# A nanobody at a strand and its loops on an amidohydrolase

An isoleucine on one strand of the target sits at the centre of this site, with nanobody side chains gathered around it. The target is an amidohydrolase from Terriglobia, possibly a single domain of it. Nothing here comes from a binding experiment: every structure and every effect is a prediction.

Target sequence: MSRSILLLIAALLVSCGSPSAPSPVKVIVGAQLDPGHDRPRLEHSVIVIREGKFEAVGPQASTPVPKGAQITSGMGKLITPAPSSALIAAGEPADLVLRNAATKSAEMIMHDGEWLK

Starting nanobody sequence: QVQLQESGGGLVQAGGSLRLSCATSTHISSLNFMAWFRQAPGKEREFVAVLLVFGDYTDYANSVKNRFTISRDNAKNTVYLQMNSLKPEDTAVYYCAARSGDGNVWDANSYANWGQGTQVTVSS

The predicted pose of the binder on its target:
Amino acid sequence: MSRSILLLIAALLVSCGSPSAPSPVKVIVGAQLDPGHDRPRLEHSVIVIREGKFEAVGPQASTPVPKGAQITSGMGKLITPAPSSALIAAGEPADLVLRNAATKSAEMIMHDGEWLK
Amino acid sequence: QVQLQESGGGLVQAGGSLRLSCATSTHISSLNFMAWFRQAPGKEREFVAVLLVFGDYTDYANSVKNRFTISRDNAKNTVYLQMNSLKPEDTAVYYCAARSGDGNVWDANSYANWGQGTQVTVSS
Repeated sequence: MSRSILLLIAALLVSCGSPSAPSPVKVIVGAQLDPGHDRPRLEHSVIVIREGKFEAVGPQASTPVPKGAQITSGMGKLITPAPSSALIAAGEPADLVLRNAATKSAEMIMHDGEWLK
Repeated sequence: QVQLQESGGGLVQAGGSLRLSCATSTHISSLNFMAWFRQAPGKEREFVAVLLVFGDYTDYANSVKNRFTISRDNAKNTVYLQMNSLKPEDTAVYYCAARSGDGNVWDANSYANWGQGTQVTVSS
């Protein structure tokens, strides 16, 4: 085995010792949701995002919010797939567009569970 | 800047009830999160209850679940904590907190706006 492979392994081990927090669970509460693939719109949704993927997507009334999550209010917002051909559902990559619900204008984009703007 | 003022604390016997109030200087509908925390002597401030203003979602610390109820009155710009079946271990200074941005609503460090606190003492 080359010494370059060992250096890559050592670098990964150093990263594992970092005191920085792991990626937090993110939750968006209360947004209108168009999940894509002709699935019905949700007027008030909860979207749970863990480690770059949707963990849960459902109606606000029946979708639990994990304690300790980073909560974003979806008040007055519409969530749509990114790209438009994608599906927002449990197990899918956490990619979405956050829009003003009244104007439909895009405000923020999420990629792999991280806000880009 | 949101100003918060707690009231309703006092001395009560175990098994009794109190209702705390938190008056806000702004419309509650302009806030995303309202919460109660408490701090016993020698302890860190701990989460008690939270209200997400949109959708009426609430959550509670396990130690107070089914005994405490957070609620609001938008007309009075006031959030309440109804505390029933009080125990001596509920003795603490109770703080109201508010946040308009996103965050971990169970973590005291996520709140920038705090009241001055109100003492609750539960005698055995």

Numbering runs sequentially along each chain, without an antibody scheme. The central isoleucine is the target's I71, and in the starting design the binder's F33, L52, V105 and W106 all rest against it. The binder's G103 pairs with its backbone, while W106 also lies along the target's loop from V65 to A69. In CDR2, the binder's D59 forms a salt bridge with the target's K67.

Each candidate carries mutations in the binder and is compared with the template, the best design up to that point.

## CDR3 against the target's I71

Introducing V105K into the binder sharply lowers its predicted affinity for the target. The valine packs against the target's I71, whereas the lysine candidate cannot be placed on the target with confidence. A long, charged side chain is probably ill suited to this nonpolar contact, though there is no reliable structure to confirm it. The starting design remains the template.

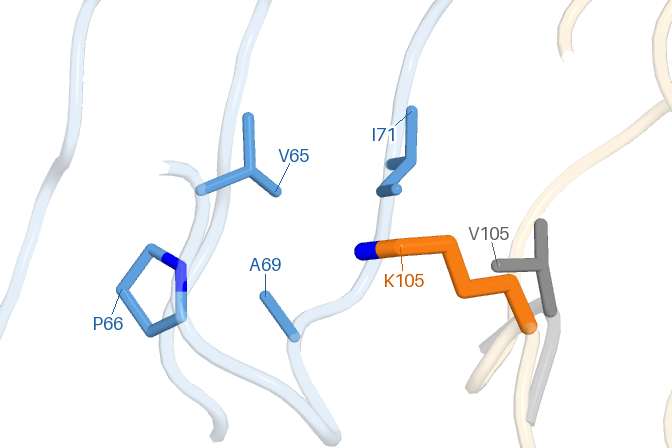
V105K, laid onto the earlier design's pose near the target's V65, P66, A69 and I71, with the old side chain gray, the new one orange and target residues blue. In every panel, a dashed line is a polar contact in that particular model; the text goes by what most predictions agree on, which may be fewer bonds.

For the V105P variant, the predicted affinity improves greatly. Proline keeps the contact with the target's I71, and its ring restricts the backbone, so it may hold CDR3 in a shape that fits the site. Other contacts shift too: the binder's F54 takes over from L52 against the target's V29, and the binder's D102 trades its hydrogen bond to T72 for one to the backbone of S73. This candidate becomes the template.

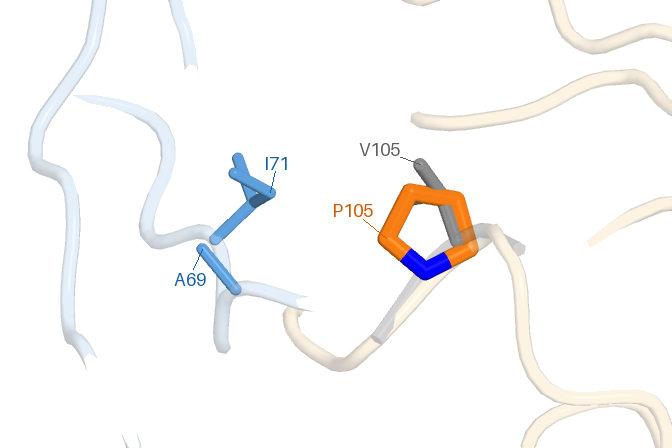
V105P beside the target's A69 and I71.

## CDR2 facing the target's V65, Q60 and K67

Introduced together, L52F and S110D are a predicted improvement for binding. The template's L52 only grazes the target's I71, while the larger phenylalanine packs against both I71 and V65. Position 110 makes no lasting contact as serine or aspartate. Better filling of a nonpolar space is the visible explanation, but this candidate cannot separate the two mutations. Both enter the template.

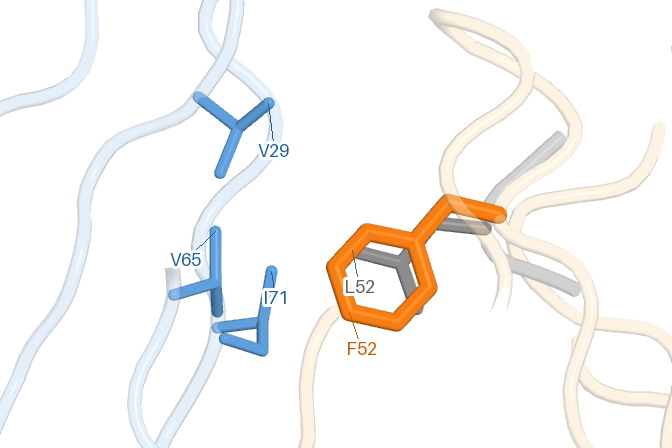
L52F among the target's V29, V65 and I71.

G55N with A108P is predicted to strengthen binding to the target. The glycine hydrogen bonds to the target's Q60 through its backbone; asparagine also hydrogen bonds to Q60 and adds packing against it. Two amides make natural partners, since each can donate and accept. Position 108 stays clear of the target, although a proline there might stiffen CDR3. The gain belongs to the pair, and both are carried forward.

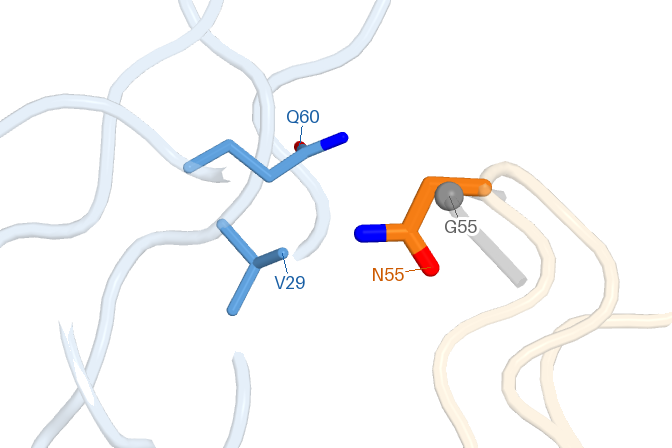
G55N near the target's V29 and Q60.

Introducing N55D and D59N lowers the predicted affinity. Aspartate at 55 keeps the hydrogen bond and packing with the target's Q60. Asparagine at 59 still touches the target's K67 but, being neutral, cannot form the salt bridge, and a new hydrogen bond from the binder's N62 to K67 does not rescue the candidate. The lost charge pair is the likelier cause, though the new charge at 55 may contribute. The template stays as it is.

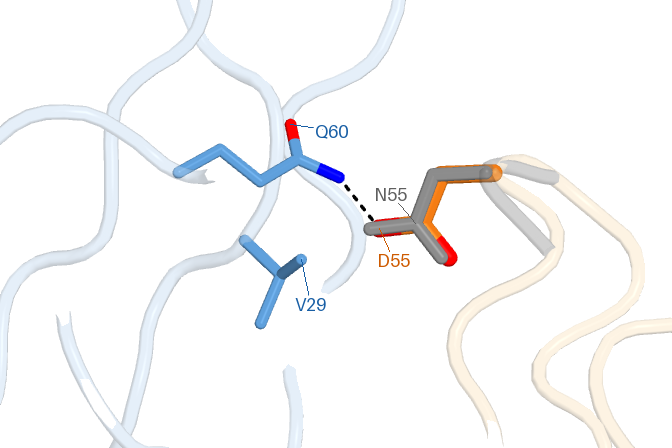
N55D near the target's V29 and Q60.

## CDR3 along the target's G68 to S73

For the variant with D102N and N104T, the predicted affinity holds roughly steady. Asparagine at 102 keeps the hydrogen bond to the backbone of the target's S73 and the packing on T72, but loses touch with I71. Threonine at 104 still rests on the target's G68, without the earlier hydrogen bond to its backbone. Such exposed polar bonds may be worth little because water can replace them. Neither mutation is kept.

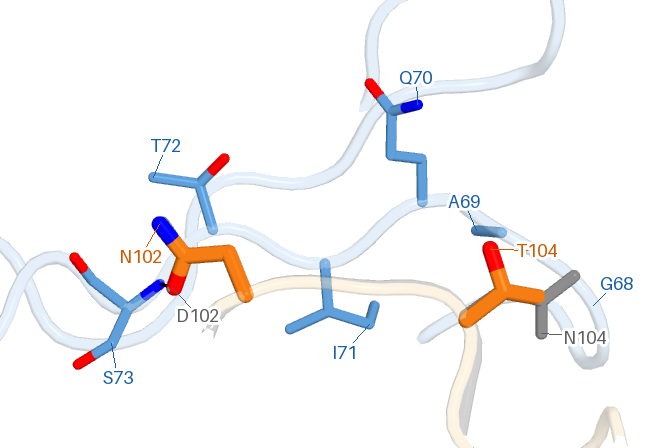
D102N and N104T along the target's G68 to S73.

Introduced into this binder, D102P and P105L are a major setback for predicted binding. In the template both positions touch the target's I71, and D102 also engages T72 and S73; the candidate has no dependable binding geometry. Proline at 102 removes a polar side chain and constrains the backbone, while leucine at 105 releases a constraint and adds bulk. Either could distort CDR3, and both are discarded.

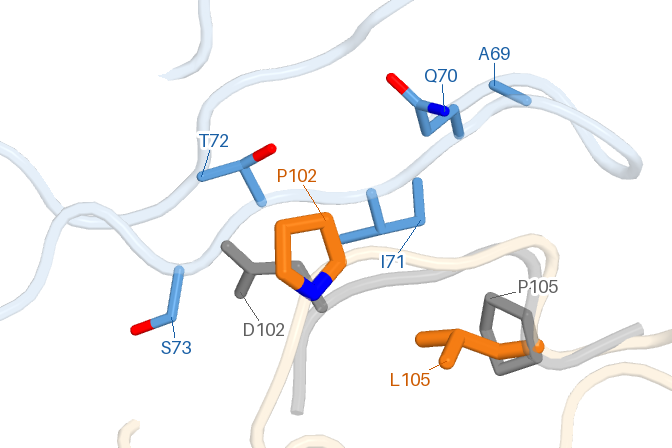
D102P and P105L beside the target's A69 to S73.

G103H greatly weakens predicted binding to the target. The backbone hydrogen bond with the target's I71 survives, and the binder's D102 even regains its bond to T72, while W106 loses contact with the target's P66. These small shifts do not explain so large a decline. Glycine may be needed because it allows a close approach, or a backbone conformation that histidine adopts poorly. The template keeps G103.

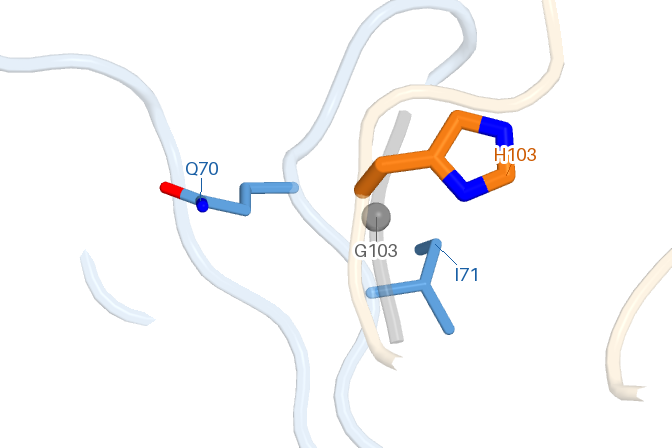
G103H next to the target's Q70 and I71.

## Aromatic side chains around the target's V65

Introducing Y57D lowers the binder's predicted affinity. Tyrosine packs against the target's V65, but the short aspartate leaves that contact and merely brushes V29 and Q60. A carboxylate is presumably a poor substitute for a broad ring over a nonpolar side chain. Y57 stays.

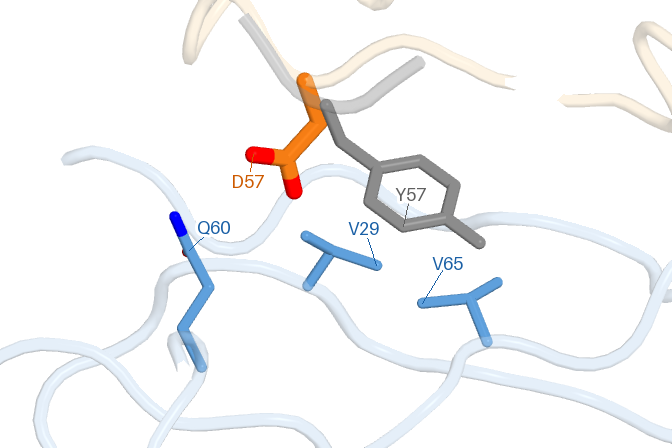
Y57D near the target's V29, Q60 and V65.

For the W106Y variant, the predicted affinity declines steeply. Tryptophan spans the target's V65, P66, K67, G68, A69 and I71, whereas tyrosine reaches only K67 and G68. Being aromatic is apparently not enough: the larger, fused ring system seems necessary to connect the loop with the strand. The template retains W106.

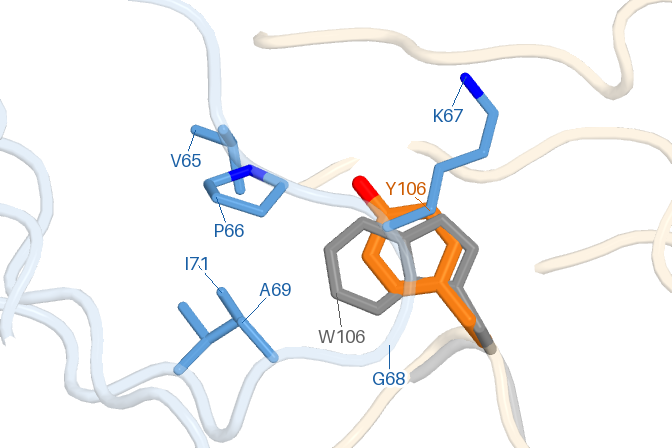
W106Y against the target's V65 to A69 loop and I71.

Introduced together, Y57L and W106Y are a severe setback for predicted binding. Both original rings pack against the target's V65, and with both replaced the modelling settles on no convincing complex. W106Y alone already causes a large decline, so this candidate says little about leucine at 57. Neither mutation is adopted.

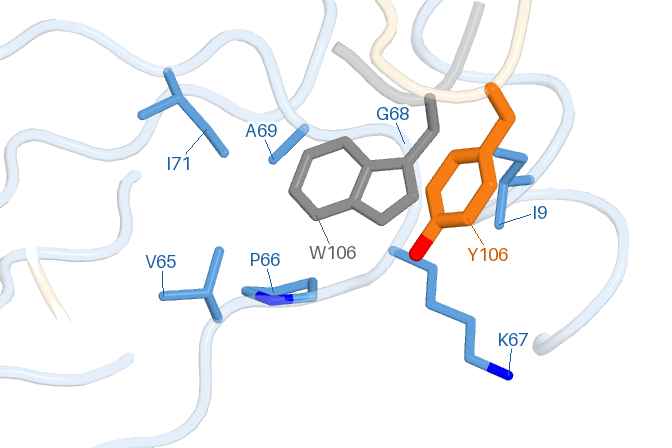
W106Y with the target's I9, V65 to A69 loop and I71.

F52M with N55F is predicted to weaken binding considerably. Methionine keeps the contact with the target's I71 but loses V65. Phenylalanine at 55 spreads over the target's V29, V46, Q60 and V65, yet cannot hydrogen bond to Q60 through its side chain, and the binder's W106 loses V65 as well. The new ring may crowd its neighbours, or methionine may fill the space less well. Touching more of the target at one position does not guarantee a better interface, and the template is unchanged.

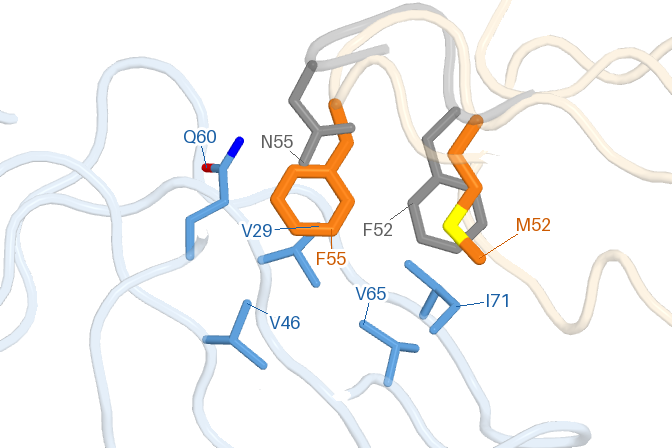
N55F and F52M among the target's V29, V46, Q60, V65 and I71.

## The strand and its flanking loops

Introducing D102N alone keeps the predicted affinity about where it is. As before, asparagine gives up the target's I71 but holds the packing on T72 and the hydrogen bond to the backbone of S73. The charge at 102 therefore seems dispensable. Since the earlier pair was also neutral, N104T appears to cost little, at least alongside D102N. The template keeps D102.

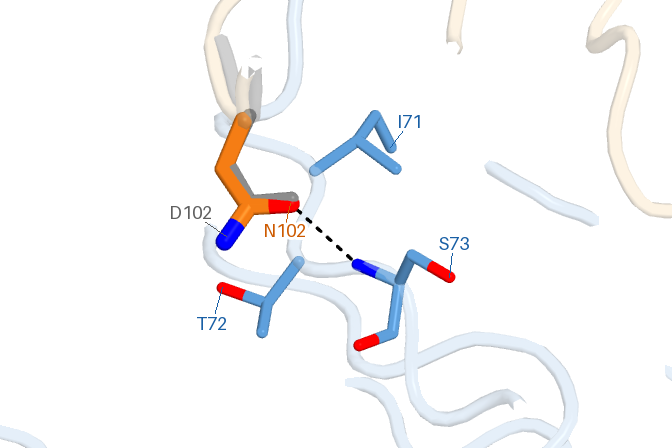
D102N beside the target's I71, T72 and S73.

For the variant with N55G and P105V, the predicted affinity falls sharply. Both positions return to their starting residues, and no trustworthy placement emerges in which to follow the contacts with the target's Q60 and I71. The result agrees with the earlier gain from proline alone, but N55G may share the cost. Valine did allow a modelled complex in the starting design, so its effect may depend on the surrounding residues. Neither reversion is kept.

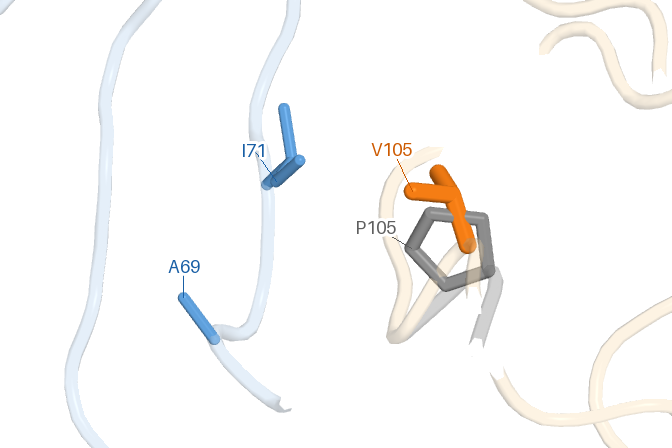
P105V beside the target's A69 and I71.

Introduced into this binder, D59L is a large setback for predicted binding. The salt bridge with the target's K67 disappears, and leucine makes only glancing contact with V65. The losses spread: the binder's Y60 loses its backbone hydrogen bond to K67, F52 leaves V65, and N55 no longer packs on the target's Q60. Together with the decline of the candidate carrying D59N, this suggests that the charge pair positions this whole side of the binder. D59 stays.

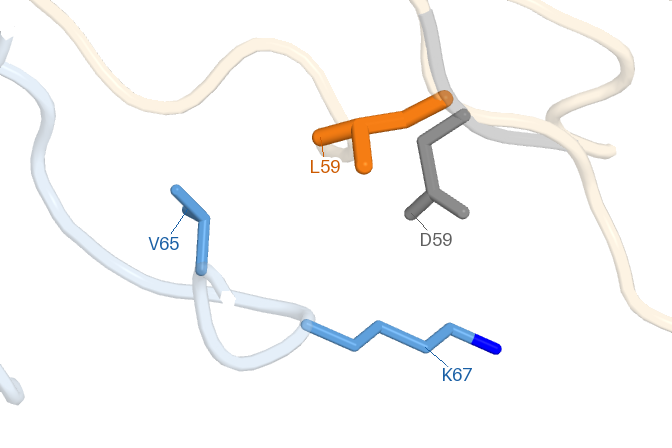
D59L near the target's V65 and K67.

N55H with P105A markedly weakens predicted binding to the target. Histidine preserves the hydrogen bond and packing with the target's Q60 and adds contact with V29. Alanine, however, loses I71 and scarcely reaches A69. The contacts point to position 105, where both packing and backbone restraint are lost, although a cost from histidine cannot be excluded. The template is retained.

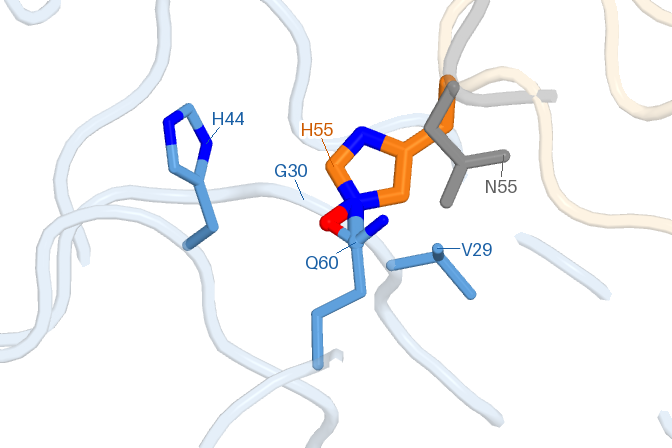
N55H near the target's V29, G30, H44 and Q60.

Introducing N55G and D110S lowers the predicted affinity. Glycine is left with a faint contact with the target's Q60, in place of asparagine's hydrogen bond and packing. Position 110 again has no stable partner on the target. The loss at Q60 supports a role for N55, but an indirect effect of the charge at 110 remains possible. Both N55 and D110 stay.

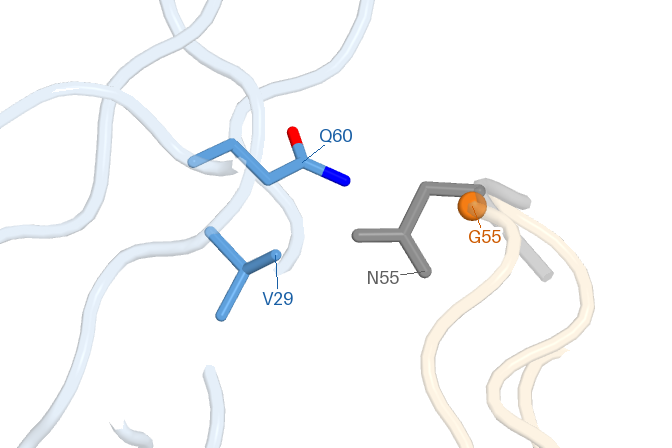
N55G near the target's V29 and Q60.

## The whole interface

The best design carries L52F, G55N, V105P, A108P and S110D. It is predicted to bind far better than the starting nanobody, and its interface is modelled with confidence.

Final nanobody sequence: QVQLQESGGGLVQAGGSLRLSCATSTHISSLNFMAWFRQAPGKEREFVAVLFVFNDYTDYANSVKNRFTISRDNAKNTVYLQMNSLKPEDTAVYYCAARSGDGNPWDPNDYANWGQGTQVTVSS

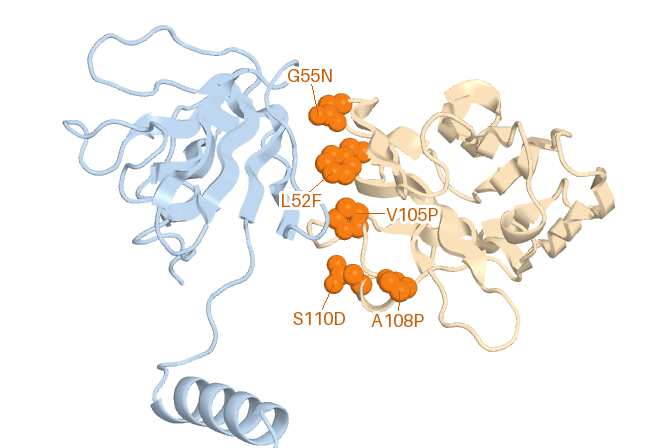
The final complex, with the target pale blue, the binder pale orange and the side chains that differ from the start as orange spheres.

The predictions favor a close nonpolar cover over the target's I71 and V65. That cover comes from tryptophan at binder position 106, proline at 105 and aromatic rings at 33, 52 and 57, with F54 extending it over the target's V29 and M75. Glycine at 103 pairs with the strand's backbone. Around this core, the predictions favor aspartate at 59 for the target's K67 and, less certainly, asparagine at 55 for Q60. Positions 102 and 104 tolerate the small polar replacements tried, while the separate value of P108 and D110 is unresolved.

The changes to avoid, on these predictions, are a charge in place of the packing at 105 or 57, a smaller ring at 106, a bulky side chain at 103 and loss of the negative charge at 59.